# Changing a minibinder against superoxide dismutase

The starting design is a 72-residue, three-helix minibinder against a protein annotated as superoxide dismutase from Neognathae.

Target sequence: MEKVQGEMEIERWERSEEISEAEKKVIQETWSRVYANCEDVGVSILIRLFVNFPSAKQYFSQFKHMEDPLEMERSLQLRKHAQRVMGAINSVVENLDDPEKVSSVLALVGKAHALKHKVEPIYFKKLTGVMLEVIAEAYGNDFTPEAHGAWTKMRTLIYTHVTAAYKEAGWVSYPSATL

Starting binder: QEFVTDAVRILRLFRRLLAAADSGGDPAVNEALLDELARLIEREKQYSPKLTRIFRRNLRELRRRVARAAAQ

Predicted complex (target, then binder):
Amino acid sequence: MEKVQGEMEIERWERSEEISEAEKKVIQETWSRVYANCEDVGVSILIRLFVNFPSAKQYFSQFKHMEDPLEMERSLQLRKHAQRVMGAINSVVENLDDPEKVSSVLALVGKAHALKHKVEPIYFKKLTGVMLEVIAEAYGNDFTPEAHGAWTKMRTLIYTHVTAAYKEAGWVSYPSATL
Amino acid sequence: QEFVTDAVRILRLFRRLLAAADSGGDPAVNEALLDELARLIEREKQYSPKLTRIFRRNLRELRRRVARAAAQ
């Protein structure tokens, strides 16, 4: 089957974003230690997210008005959300060799947020950015440029699948910059 | 062995020192823990400046609470 020029260029860009076997191994190895303490690490990631991007709290009735990290830490809603976030990422990491399962997990998460929670998709990009910062900080000098590159591709994978799910759900972004 | 972030260590120390402020605790131990907490907060600043500013404010209040408890 002959491909048109635009499709060939798109596929070429997509192949440059493919996570290699070596990169998958690095992601799995660096993630395993993070996930072993996922409850506390997940809470710390969310607290940083909400301090750096306060508008992300608007979807959480029990803590959206909290500004104190010490108070946020005790929120049951925040702790439950942290468990769901860490669990979802873990499902992707464990199944990196199964593209259909990765796509299924991320499509389910994306559609639920687009349809039920009405969450702007940019917050997935912000969340995984904070997660990468936290992982890199925890490993310090042991977090190689290769590990950083691998996790950057992981972030792109997640965001690409989530935004595709939003598009399928008919999502229309509101112009929030006017306020 | 345990994989923890500086933020987790900071939050755990705040929790421990708030409890010590309520119970009195050993002043020398409390001061050492406050110094460790201050060190961790300043290490965090290079990664999350806004969070660091909030933690510094919380630490100033915590030092006052611990000092009040020690004077009783």

The binder's opening loop lies by target R33, N37 and A138, and helix 1 runs from target D40 to L70 and E73. Helix 2 meets target R48 and E137, while helix 3 covers target V51, P69 and L70. All structures and binding effects here are computed, not measured. Each round changes one binder residue in the reference, the best design so far.

Round 1. I54F changes a helix 3 isoleucine resting on target V51 and P69. The predicted verdict for binding is impairment. Phenylalanine adds target I47, but the salt bridge from binder E44 to target R48 disappears, suggesting that the larger ring shifts the binder.

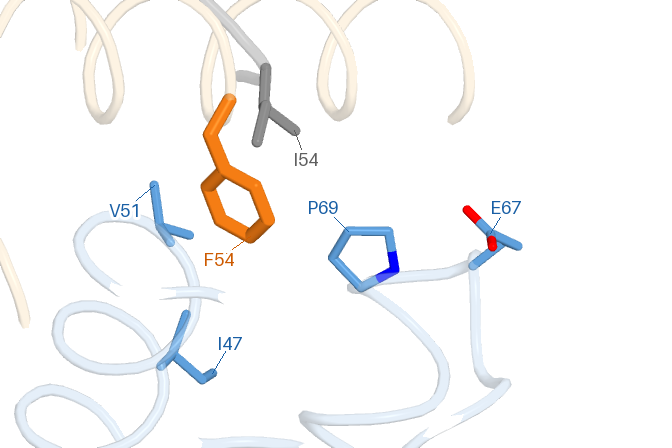
I54F beside target I47, V51 and P69, with the old side chain gray, the new one orange and target residues blue. Here and below, any dashes link polar atoms that lie close in one sampled model; the discussion ignores those that don't recur across predictions.

Round 2. S48Y enlarges a loop serine that touches target R48. The modelled consequence is weakened binding. Tyrosine reaches target N52 and hydrogen-bonds to E133, yet binder K50 loses target V51. The bulk may displace the start of helix 3.

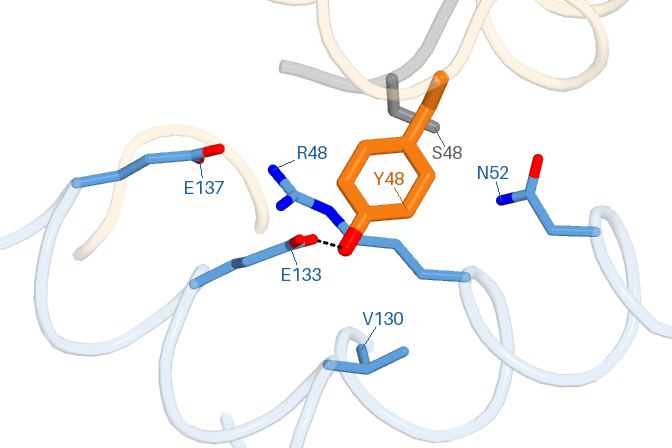
S48Y with target R48, N52 and E133.

Round 3. F55M replaces a helix 3 ring lying against target P69. With this change, binding is expected to weaken greatly. The variant cannot be placed reliably, so contacts offer no explanation, though flexible methionine may support helix 3 less well than a ring.

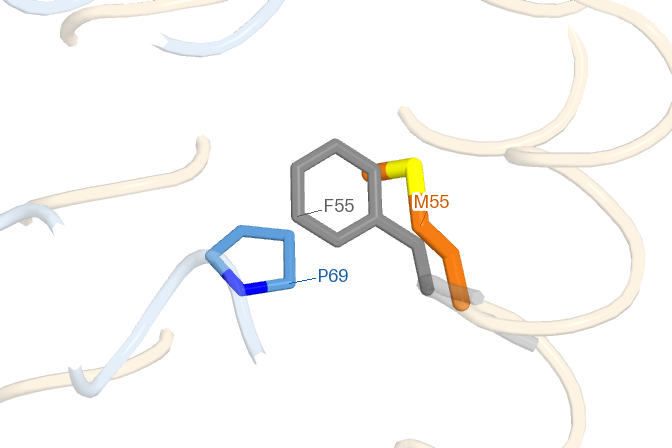
F55M laid onto the earlier design's pose, with target P69.

Round 4. F14Y adds a hydroxyl to the helix 1 ring that meets target L70. Predicted affinity decreases sharply. How this variant sits is uncertain, but a polar group may be costly in a hydrophobic spot.

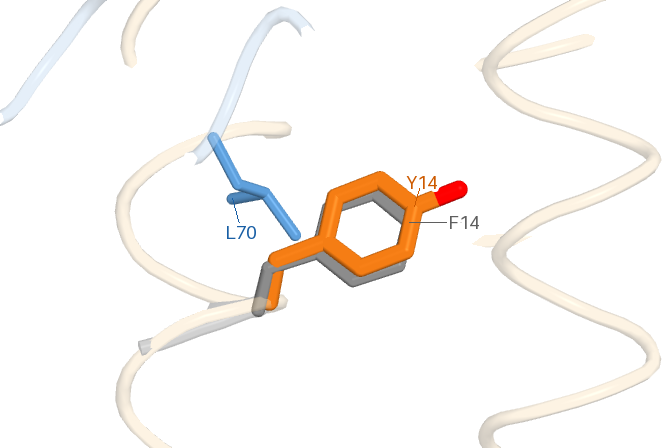
F14Y with target L70.

Round 5. K50R changes a helix 3 lysine that touches target V51 and hydrogen-bonds to its backbone. The computed call is that binding is about flat, so lysine stays. Arginine keeps the packing without the hydrogen bond, which suggests that either long, positive side chain serves.

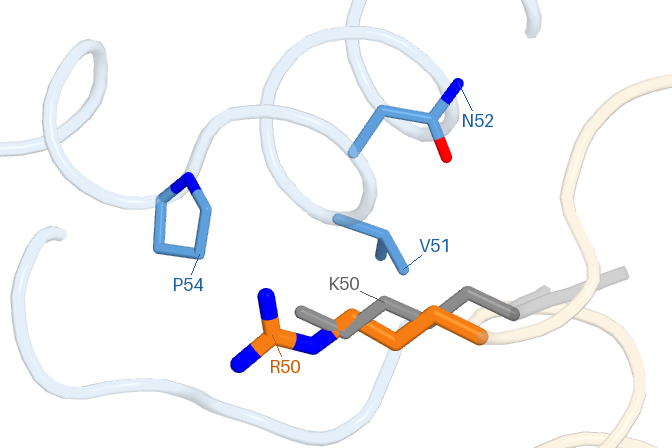
K50R with target V51, N52 and P54.

Round 6. F3P replaces an opening-loop ring that contacts target R33, V34, A138 and Y139. Predicted binding improves, and this becomes the reference. Proline makes no lasting target contact, but binder V4 gains target N37 and binder T5 gains target E137. Its restricted backbone may position these neighbours better.

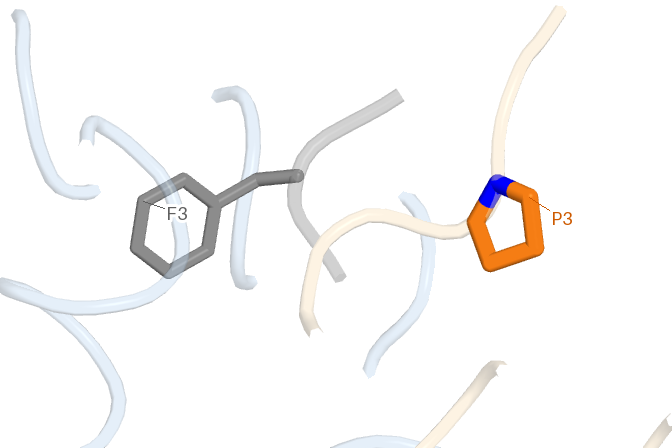
F3P, with the old binder laid onto the new pose.

Round 7. V8Y enlarges a helix 1 valine seated on target D40 and V41. The modelled verdict is severe impairment of binding. Tyrosine keeps only D40, and binder V4 and T5 lose their newly gained contacts. The site seems too tight for a large ring.

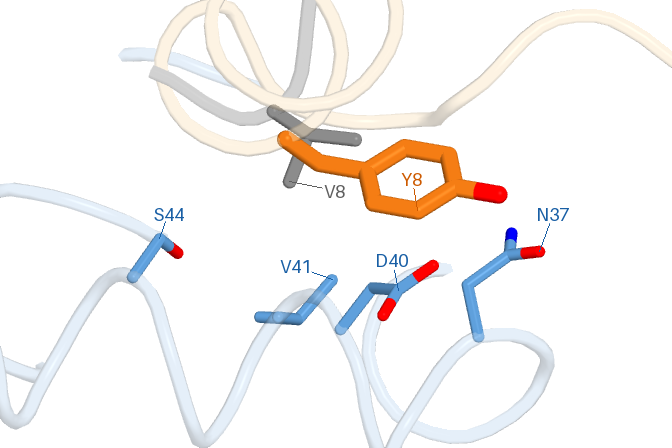
V8Y with target N37, D40, V41 and S44.

Round 8. L11M changes a helix 1 leucine touching target S44, I47 and E73. The expected consequence is weaker binding. Methionine keeps E73 but trades S44 and I47 for L70, while binder V8 loses target V41. Branched leucine probably fills this space better.

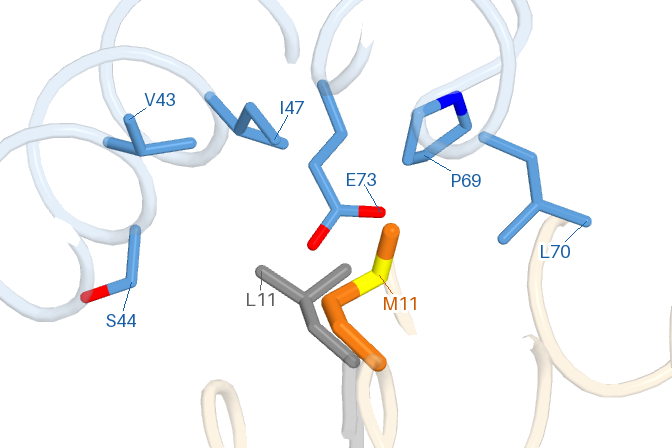
L11M with target S44, I47, L70 and E73.

Round 9. A7L extends a helix 1 alanine that only grazes target S44, R48 and E137. With leucine, binding is predicted to improve, and the change joins F3P in the reference. Leucine settles against S44 and R48, and binder D6 gains a backbone hydrogen bond with target E137. It likely fills a gap along the arginine's nonpolar stem.

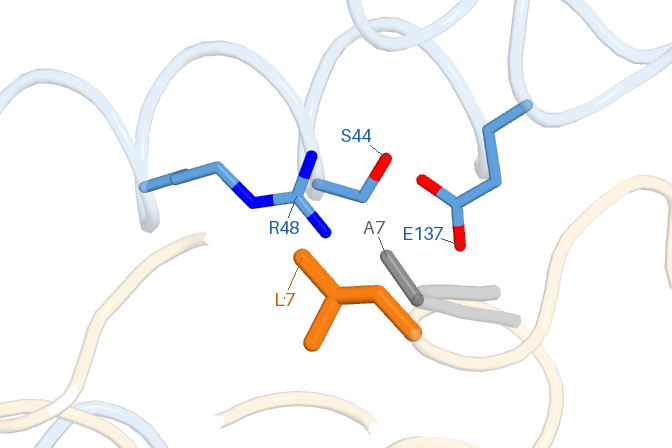
A7L with target S44, R48 and E137.

Round 10. F55R puts a charge in place of the helix 3 ring on target P69. Computed affinity decreases. Arginine leaves P69 and merely brushes target I47. Together with F55M, this suggests that the position favors a rigid hydrophobic ring.

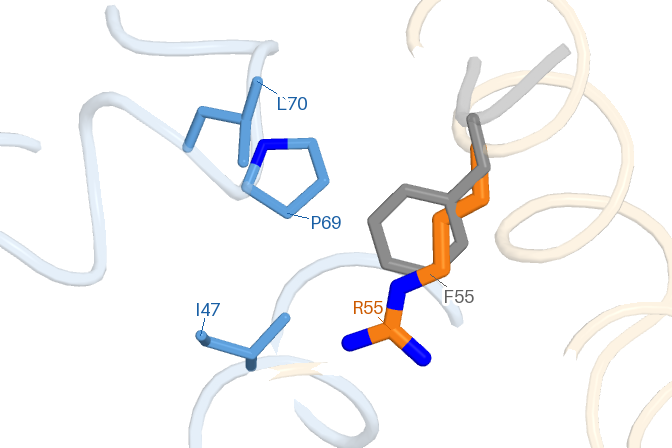
F55R with target I47, P69 and L70.

Round 11. E44G removes the helix 2 glutamate that forms a salt bridge with target R48. The call is that predicted binding is far down. Glycine holds no steady contact, and binder V4 loses target contacts too. Both the missing charge pair and a more flexible helix could contribute.

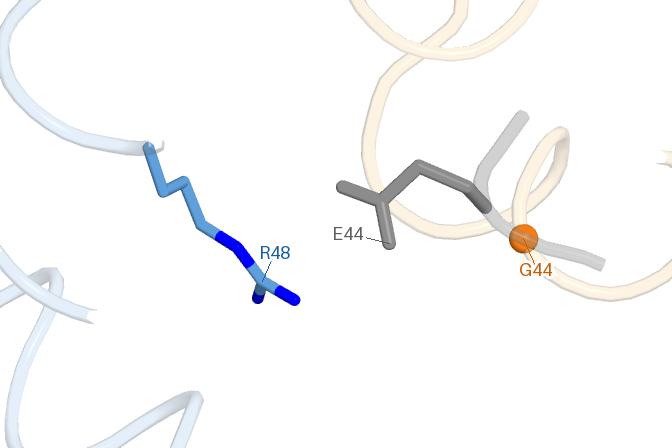
E44G with target R48.

Round 12. K50R returns, now where the lysine touches target V51 without a hydrogen bond. Modelled binding holds roughly steady, and the reference stands. Arginine keeps the contact and bonds to the V51 backbone, again suggesting that this bond matters little.

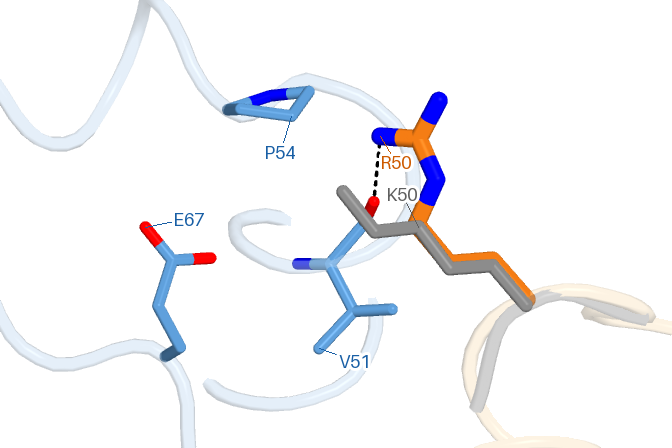
K50R with target V51, P54 and E67.

Round 13. I54F is also repeated, with the isoleucine now resting only on target P69. The computed verdict is impaired binding. The ring adds target E67 and D68, but binder D6 loses its backbone hydrogen bond with target E137. As before, local bulk may disturb distant contacts.

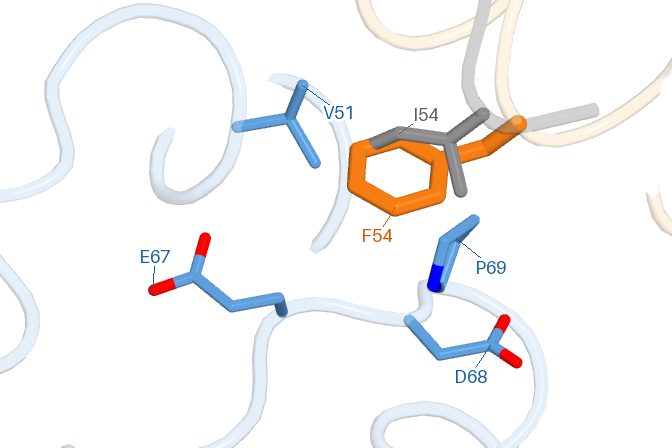
I54F with target E67, D68 and P69.

Round 14. F14Y is tried on the current reference, where the ring still meets target L70. The predicted consequence is weakened binding. Tyrosine keeps L70, so the contacts do not explain the loss. Partly burying a hydroxyl remains a plausible cost.

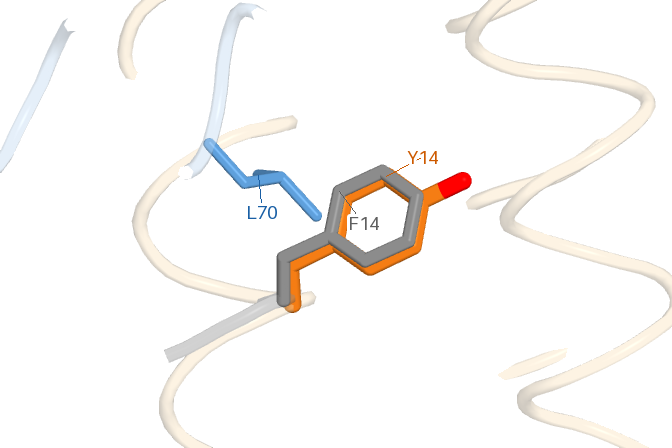
F14Y beside target L70.

Round 15. T5S removes a methyl group from the loop threonine on target E137 and A138. Binding is expected to improve, and this design becomes the reference. Serine keeps both partners. Binder Q1 gains a backbone hydrogen bond with target R33, and binder P3 reaches target R33 and A138 as binder V4 loses contacts. The smaller residue may let the loop resettle.

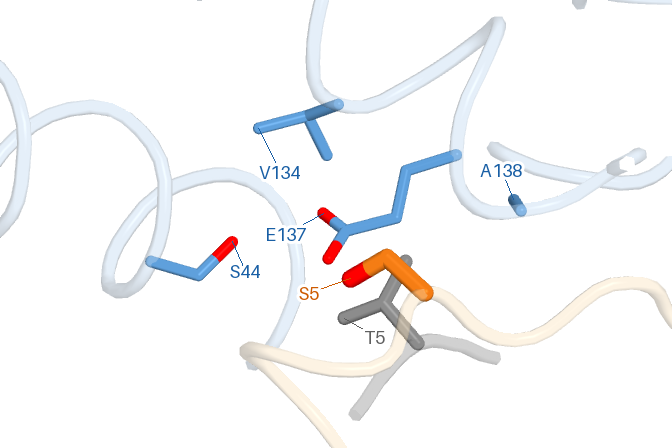
T5S with target V134, E137 and A138.

Round 16. R15K changes a helix 1 arginine that forms salt bridges with target D40 and E73. Predicted affinity stays about the same, and arginine is kept. Lysine only skims E73, so these bridges may add little, perhaps because water competes for the charges.

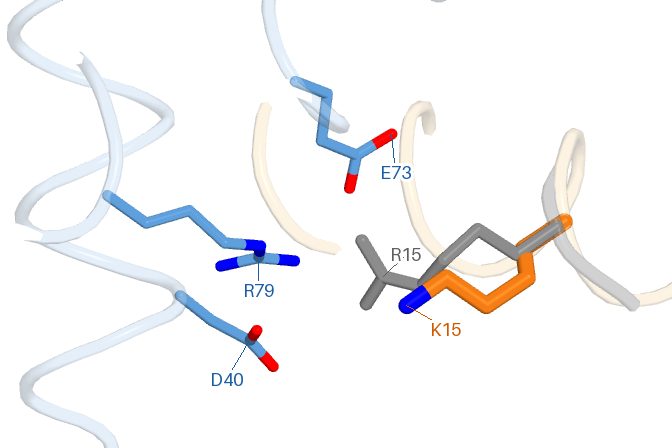
R15K with target D40, E73 and R79.

The best design carries F3P, T5S and A7L. It is predicted to bind far better than the start, with a confidently modelled interface.

Final binder: QEPVSDLVRILRLFRRLLAAADSGGDPAVNEALLDELARLIEREKQYSPKLTRIFRRNLRELRRRVARAAAQ

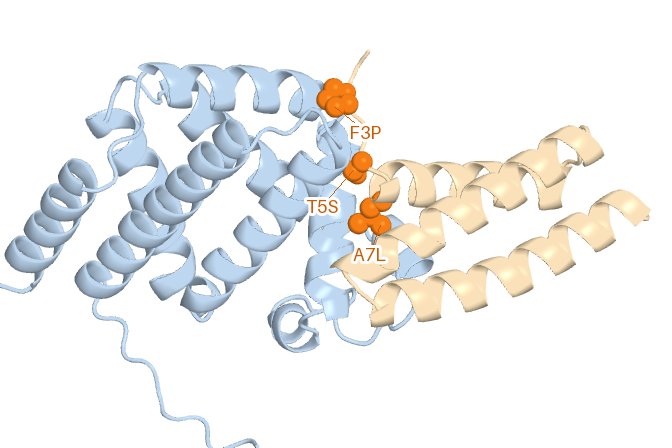
The final complex, with the target pale blue, the binder pale orange and side chains that differ from the start as orange spheres.

Against this target, the predictions favor closely fitted hydrophobic side chains. Binder L7 suits target S44 and R48, compact V8 suits target D40 and V41, and branched L11 suits target S44 and E73. Around target P69 and L70, they favor phenylalanine at binder positions 14 and 55 and isoleucine at 54.

They also favor binder E44 opposite target R48, a small residue at binder position 48, and proline at 3 with serine at 5 in the opening loop. Lysine or arginine serves at 15 and 50. The binder changes to avoid are large rings at 8, 48 and 54, a hydroxyl on F14, flexible chains at 11 and 55, and glycine at 44. An added contact appears to help only when the rest of the binder stays well seated.